# Side-chain replacements in a minibinder against the ifp-1 LTD domain

The target is the LTD domain of the intermediate filament protein ifp-1 from Caenorhabditis elegans.

Target sequence: NFQRFTRWYKGRVKISDVTADFVQLVNRSSKKSADVGGFKLIHEFGNKSVYVDLPVGLILAPKDSLKIYARGATHERGAVIAEIDFFDTTIHTNTSIRNTNNEVKSWFVYTS

Starting binder sequence: QDPNDQVVIVRIISLSDDRIEATAYDVDDDETQTFEQEYNPSTGSWETLPDNEPGKKGISLEVYLDGDTVLLILREGNSVDQDTYKLEPLQ

In silico complex, binder last:
Amino acid sequence: NFQRFTRWYKGRVKISDVTADFVQLVNRSSKKSADVGGFKLIHEFGNKSVYVDLPVGLILAPKDSLKIYARGATHERGAVIAEIDFFDTTIHTNTSIRNTNNEVKSWFVYTS
Amino acid sequence: QDPNDQVVIVRIISLSDDRIEATAYDVDDDETQTFEQEYNPSTGSWETLPDNEPGKKGISLEVYLDGDTVLLILREGNSVDQDTYKLEPLQ
Repeated sequence: NFQRFTRWYKGRVKISDVTADFVQLVNRSSKKSADVGGFKLIHEFGNKSVYVDLPVGLILAPKDSLKIYARGATHERGAVIAEIDFFDTTIHTNTSIRNTNNEVKSWFVYTS
Repeated sequence: QDPNDQVVIVRIISLSDDRIEATAYDVDDDETQTFEQEYNPSTGSWETLPDNEPGKKGISLEVYLDGDTVLLILREGNSVDQDTYKLEPLQ
């Protein structure tokens, strides 16, 4: 019997939902803000990919969320909008958020 | 390294031949979650035993050990966090 450990560098921002209308990001921290400026959302489906670059200065306060909208969805003015009419949730789909060094911080996966 | 990462110290304590306790201490939030896990020979991983603590619903931790290497998978619904690390001995 012994004890071992590691340090897990876990993304502060996670993808909490993917719907046809939006991808939702959440800052999972109860204490710290997340600067997601320059992060990249990638929505992969059916041998296709949609990329969304998050604008500079976009900061999520602790526990706050952010929706990234499909072009065809109803959304508030000034929203971050993807170049797709609707996100695909009907087939095997991998959606990821990646930092400015292209490291994946969260996955959201549908298996058909 | 990424200033937008949470630093989580994961400690793995052997309880018996087929049971471990995995404790995740989130340094940034000063919060601890504990997972008691049983080895599942069908999947080759230690899996979280049923959660008896309020507020832990829908979150699971899977631990895959290969020598000193560990693959950690945290799931909440369709949301997945995973990464691979080297384990170090505690003092």

All structures and binding effects described here are predicted by computation, not measured.

(1) The variant I12→Y/E88→D ranks worse than the starting design, which remains the current lead. In the binder's first strand, Y12 keeps the backbone hydrogen bond to target R4 and also leans against that residue, while the shorter D88 preserves the contacts with target F5. Nearby, binder Y85 and K86 lose contacts with target T6. That loosening may explain the result, but it cannot be assigned to either replacement.

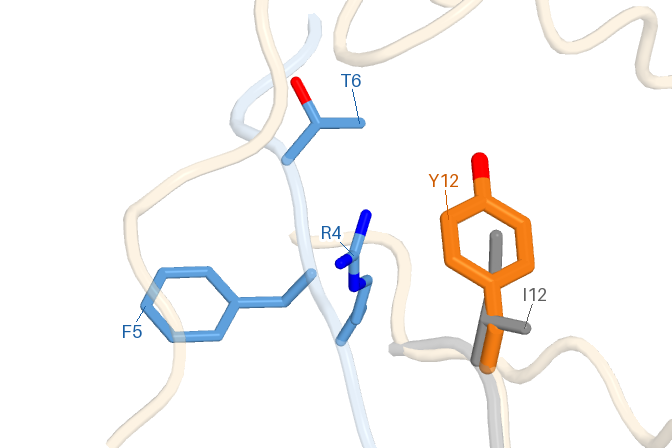
I12→Y beside target R4, F5 and T6, with the old side chain in gray, the new one in orange and target residues in blue. Dashes in these pictures mark polar contacts in a single prediction; the text follows the consensus of the predictions, so the two can differ.

(2) With Y85→G, computed binding goes up slightly. The tyrosine, in strand 7, lies against target T6, R7 and W8 and hydrogen-bonds to the backbone of target Y9, whereas glycine only grazes T6. Binder D83 now bonds to the Y9 backbone instead, which may compensate for the missing ring. The variant becomes the current lead.

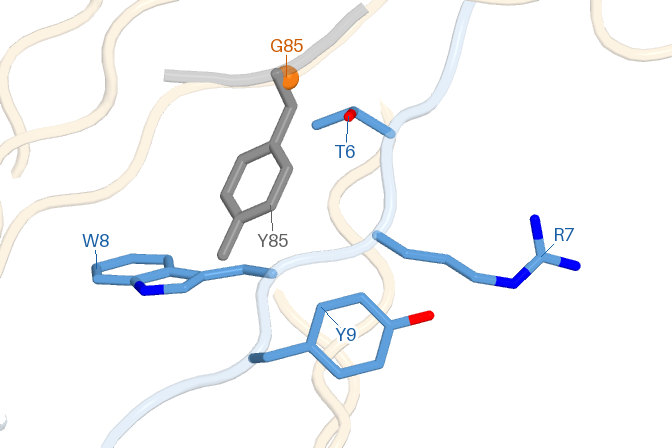
Y85→G with target T6, R7, W8 and Y9.

(3) The calculation strongly disfavors D2→K/I9→Y/D81→I. In the current lead, binder D2 and D81 form salt bridges with target K105 and R28, respectively, while binder I9 makes only glancing contact. The variant cannot be placed reliably on the target, so its contacts are unknown. Removing acidic partners from a basic surface is a plausible cause, although the bulky tyrosine may contribute.

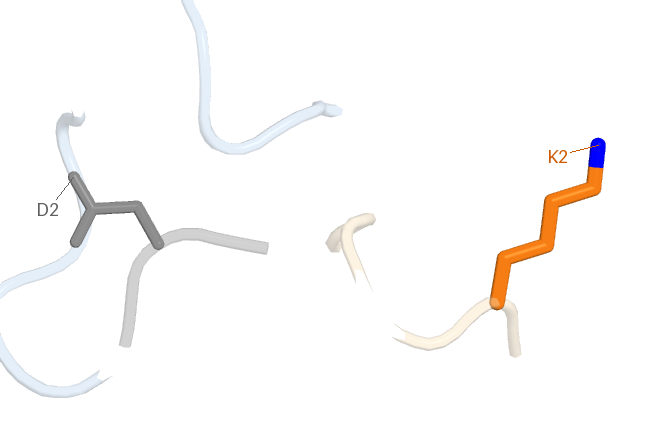
D2→K, with the old binder laid onto the new pose and no target residue near enough to draw.

(4) I9→T/I13→E leaves computed binding about the same and is not retained. Both positions lie in strand 1. The new threonine touches target F5 and, being polar, can hydrogen-bond to target R7. The glutamate keeps isoleucine's contact with target Q3 but loses that with F2. Either these changes matter little or they offset each other.

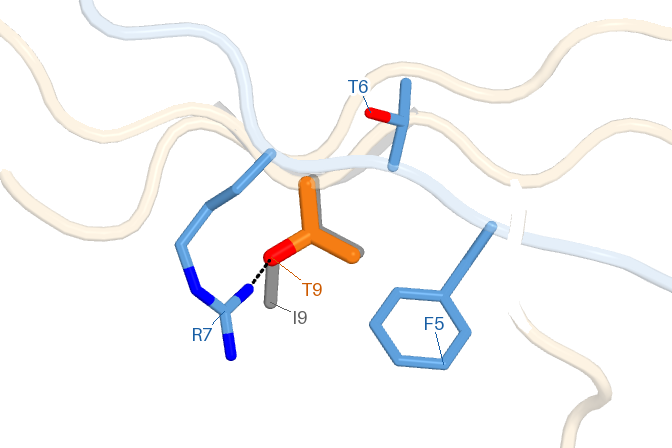
I9→T with target F5, T6 and R7.

(5) P54→L/L90→I is predicted to boost binding, and both replacements are carried forward. In the binder's terminal loop, I90 adds target R4 to the leucine's contacts with Q3 and F5, though the backbone bond to Q3 is lost. Binder G67 also gains a backbone hydrogen bond to target R4. Position 54, in a helix, has no lasting target contact before or after, but an indirect contribution through the fold cannot be excluded.

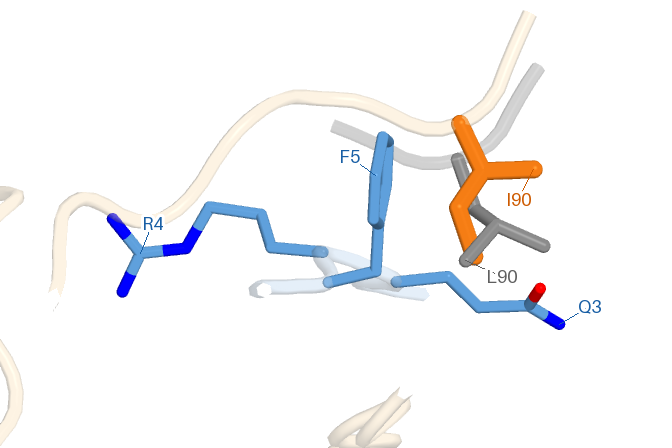
L90→I with target Q3, R4 and F5.

(6) Computed binding goes down with D29→H, and the current lead stands. The aspartate sits in a binder loop and hydrogen-bonds along the target loop at S29, S30 and K31. Histidine still reaches this loop but bonds only to S30, and binder Q6 loses its hydrogen bond to target R12. A small, negatively charged side chain probably suits this serine- and lysine-rich site better than a ring does.

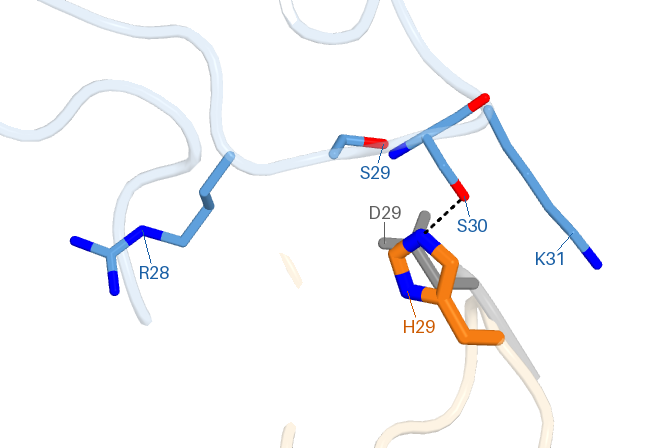
D29→H with target R28, S29, S30 and K31.

(7) D28→E/N78→E ranks worse and is set aside. Both are loop replacements. The longer E28 keeps the salt bridge to target K32 and adds one to R12. E78 retains backbone pairing with target V109 but lacks the additional hydrogen bond that asparagine makes to that backbone. Glutamate cannot donate a bond as an amide does, which may outweigh the added charge pairing, although the two effects are not separated.

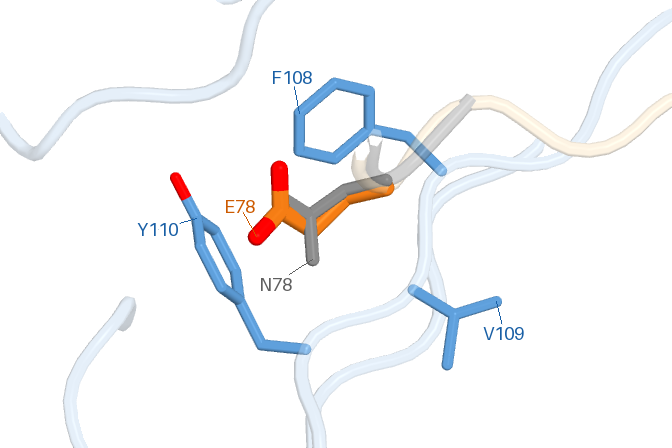
N78→E with target F108, V109 and Y110.

(8) The ranking is essentially unchanged by K86→R, which is not adopted. Lysine and arginine at this strand 7 position both hydrogen-bond to target T6 through their backbone. An exchange that preserves the charge would be expected to matter little where the main chain makes the contact.

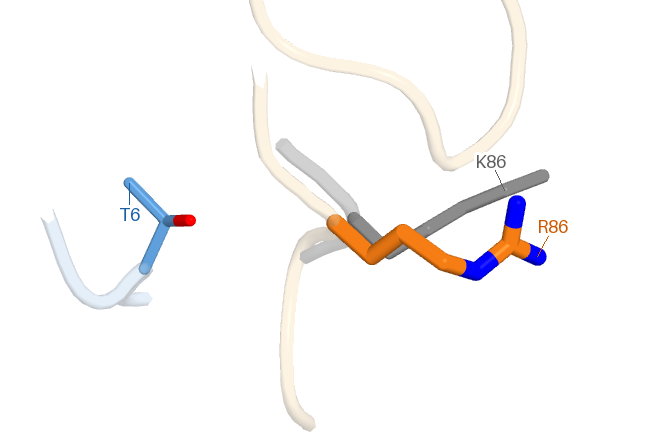
K86→R with target T6.

(9) D5→Q is neither favored nor disfavored by the calculation, so the current lead keeps D5. In strand 1, glutamine retains the contact with target Y9 and the backbone bond to target R12, but no longer touches K10. The salt bridges from binder D5 and D2 to target K105 both disappear, which suggests that charge pairing with this lysine is dispensable.

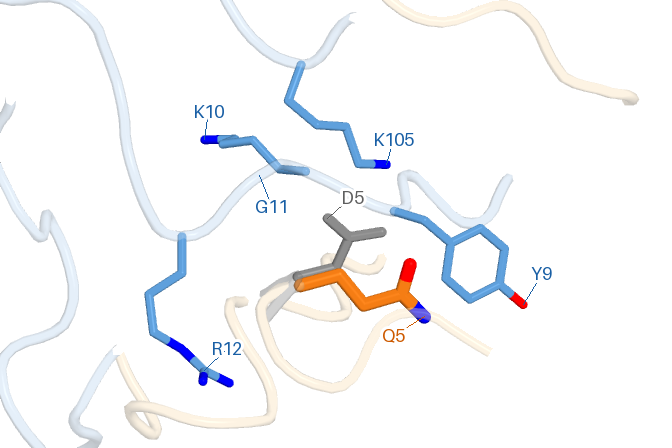
D5→Q with target Y9, K10, G11, R12 and K105.

(10) N78→R/S79→H is predicted to diminish binding greatly and is dropped. In the current lead, binder N78 and S79, at the entry to strand 7, hydrogen-bond to the backbones of target V109 and I15, respectively, and both rest on target F108. No dependable bound arrangement emerges for the variant. Larger side chains may not fit so close to the target's main chain, and arginine adds positive charge against an already basic partner.

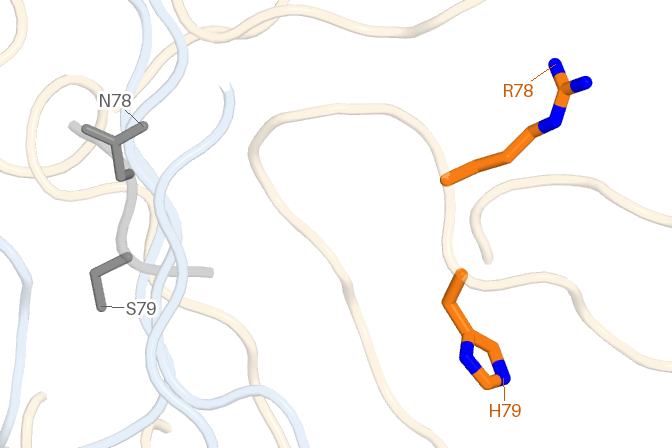
N78→R/S79→H, with the old binder laid onto the new pose and no target residue close enough to show.

(11) The pair N78→Q/G85→Y ranks far worse than the current lead. Glutamine keeps the backbone pairing with target V109 but loses asparagine's extra hydrogen bond there and the contact with target Y110, perhaps because its amide reaches too far. The restored Y85 again lies along target T6, R7 and W8, while binder S14 loses its backbone pairing with target F2. Removing this tyrosine has only a slight effect in variant 2, so suspicion falls on Q78, without proof.

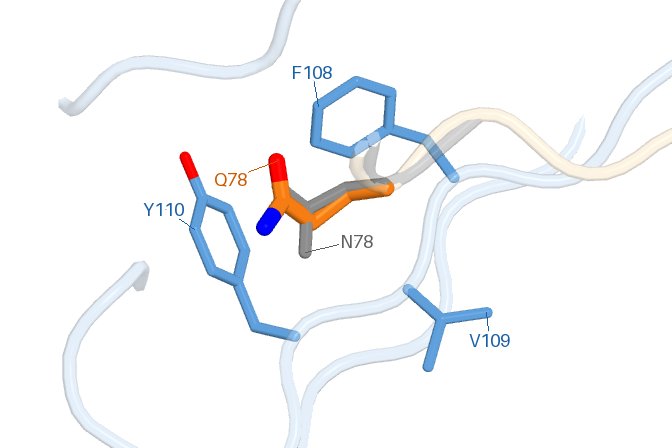
N78→Q with target F108, V109 and Y110.

(12) Computed binding goes down sharply with D5→Y/Q6→W/S14→F, which puts three aromatic residues in strand 1. Y5 keeps only the contact with target Y9. W6 spreads over target K10, R12, R28 and S29 but gives up glutamine's hydrogen bond to R12, and F14 settles against target F2 and R4. The added surface apparently fails to make up for the altered polar contacts around R12, though no single replacement can be blamed. None is kept.

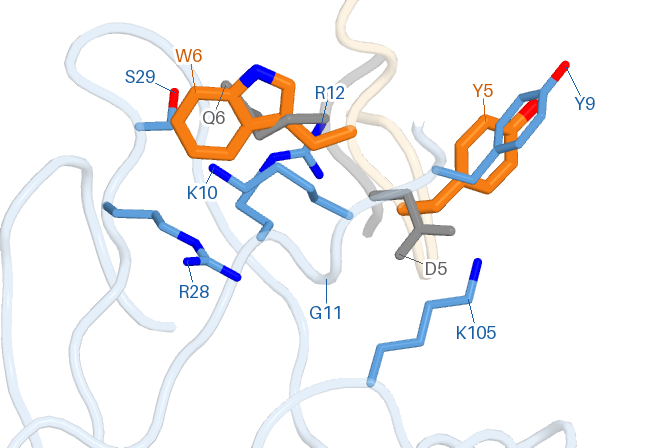
Q6→W and D5→Y with target residues including Y9, K10, R12, R28 and K105.

(13) Q6→D/L87→Y is strongly disfavored by the calculation and goes no further. D6 exchanges glutamine's hydrogen bond and close contact with target R12 for a salt bridge. In the terminal loop, L87 rests on target R4, F5 and T6, whereas the larger tyrosine lies toward F2, Q3 and R4. Binder S14 also loses its pairing with target F2. Crowding near the target's N-terminus or a poorer fit at R12 could be responsible.

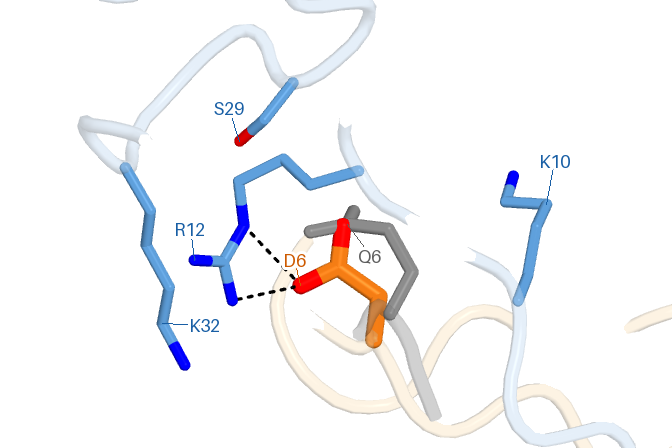
Q6→D with target K10, R12, S29 and K32.

(14) R11→P/I13→E/Q37→L ranks slightly better and becomes the current lead. In strand 1, proline gives up arginine's hydrogen bond to target Q3 and only brushes the target, while E13 loses isoleucine's contact with Q3. Position 37, in strand 3, has no persistent target contact in either form. These local changes do not explain the gain, although binder E76 acquires a salt bridge to target R28 elsewhere, and a more negative binder may suit this basic surface.

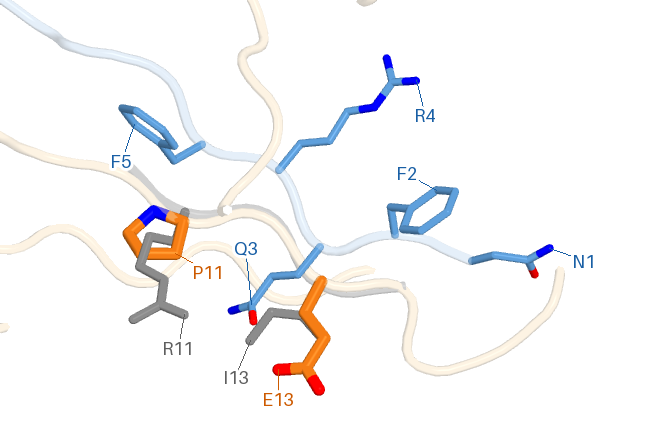
R11→P and I13→E with target N1, F2, Q3, R4 and F5.

(15) The reversion I90→L makes no appreciable difference to computed binding, and I90 stays. Leucine still touches target Q3 and F5 but lacks the contact with R4 and the backbone bond to Q3, which isoleucine makes in the current lead. Either aliphatic side chain seems adequate, a reason not to credit the gain in variant 5 to isoleucine alone.

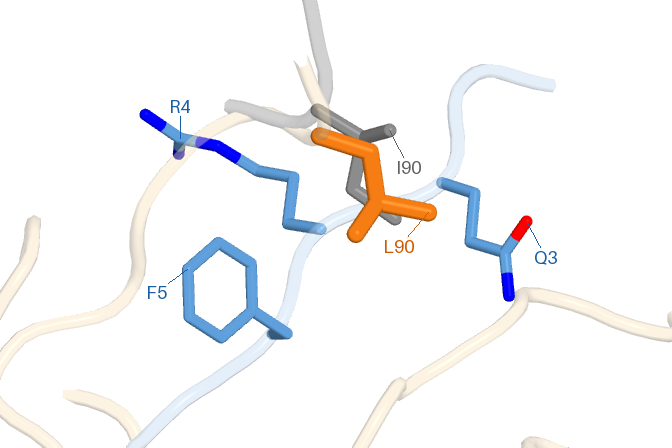
I90→L with target Q3, R4 and F5.

(16) For D5→W/I90→T, computed binding goes down steeply, leaving the current lead in place. W5 touches target Y9 but loses the aspartate's links to K10, R12 and K105, and binder P3 and N4 change how they meet target R12. T90 gains a hydrogen bond to the backbone of target Q3 but leaves R4 and offers F5 less nonpolar surface. Since glutamine is tolerated at position 5, aromatic bulk there or polarity at position 90 is a likelier cause than the lost charge.

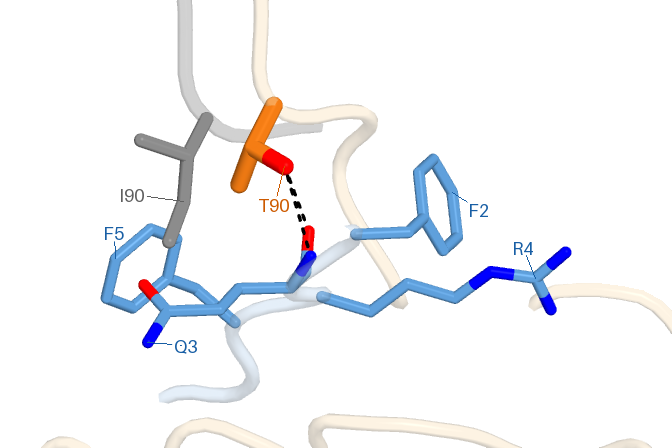
I90→T with target F2, Q3, R4 and F5, the old binder laid onto the new pose.

(17) On its own, I12→T ranks far worse and is not carried forward. Isoleucine pairs with target R4 through its backbone. Threonine loses this bond and only skims target Q3, and the binder shifts on the target. Because the original contact uses the main chain, isoleucine's side chain probably acts indirectly, holding strand 1 in a shape suited to pairing.

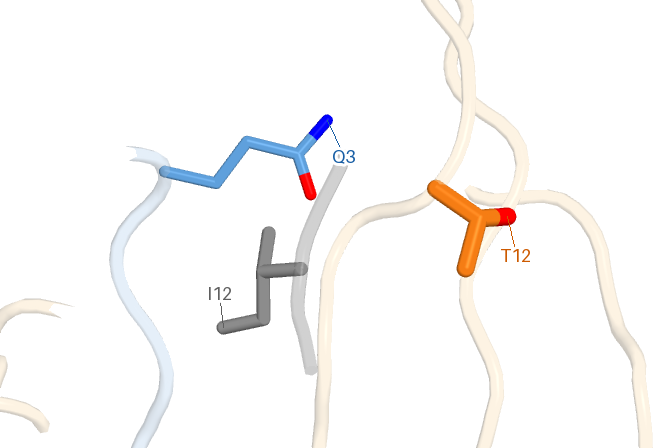
I12→T with target Q3, the old binder laid onto the new pose.

(18) N4→R/D29→N/E31→L is predicted to diminish binding severely and is discarded. In the current lead, the binder's loop residue N4 pairs with the backbone of target R12, touches A34 and hydrogen-bonds to the backbone of D35. Binder D29 and E31, the latter in strand 3, bond to the target loop around S30. The variant yields no trustworthy complex. Adding a long cation while removing two acids plausibly conflicts with target R12, K31 and K32, but the individual effects are unresolved.

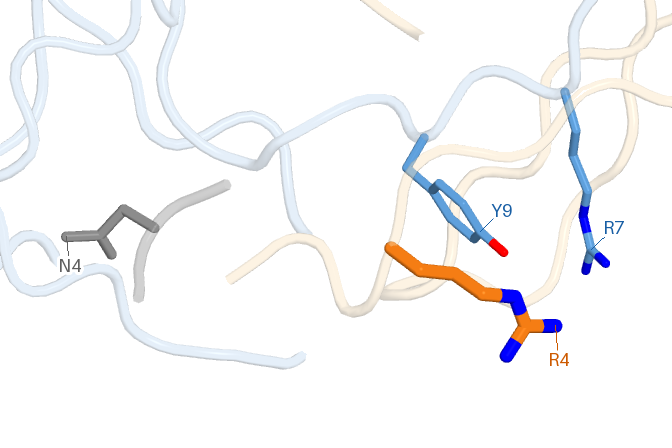
N4→R with target R7 and Y9, the old binder laid onto the new pose.

The best design overall is variant 14, which carries R11→P/I13→E/Q37→L/P54→L/Y85→G/L90→I and ranks far better than the start, with a confidently predicted interface.

Final binder sequence: QDPNDQVVIVPIESLSDDRIEATAYDVDDDETQTFELEYNPSTGSWETLPDNELGKKGISLEVYLDGDTVLLILREGNSVDQDTGKLEPIQ

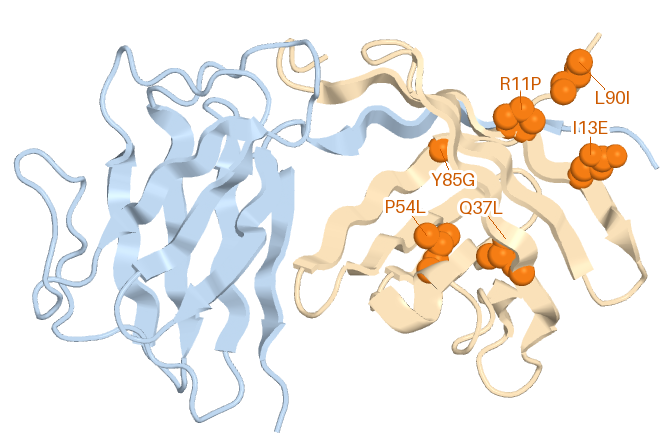
The final complex, with the target in pale blue, the binder in pale orange and side chains that differ from the start as orange spheres.

The predictions favor a binder that pairs with the target's backbone. Binder N4, Q6, V8, V10 and I12 run along target R12, K10, W8, T6 and R4. Binder N78 and V80 pair with target V109 and W107, and binder E88 and I90 with target F5 and Q3. Within this framework, the aliphatic binder residues V8, V10, L72 and L74 surround target W8, while the acidic D28, D68, E76 and D81 meet target K32, R4, K14 and R28. Most of these aliphatic and acidic positions are never varied, so their roles rest on the modelled structure.

The clearest predicted preferences, each isolated by a single replacement, are for isoleucine over threonine at binder position 12, aspartate over histidine at 29 and, slightly, glycine over tyrosine at 85. Isoleucine and leucine both serve at 90, position 5 accepts glutamine, and position 86 accepts arginine. Combined replacements suggest, less firmly, keeping asparagine at 4 and 78, glutamine at 6 and leucine at 87. The calculation disfavors the variants that put aromatic bulk at positions 5 and 6, lengthen residue 78, or trade acidic and small polar contact residues for basic ones. Extra contact area or a new salt bridge is no assurance of better computed binding, and the predictions instead favor compact side chains that leave the strand pairing undisturbed.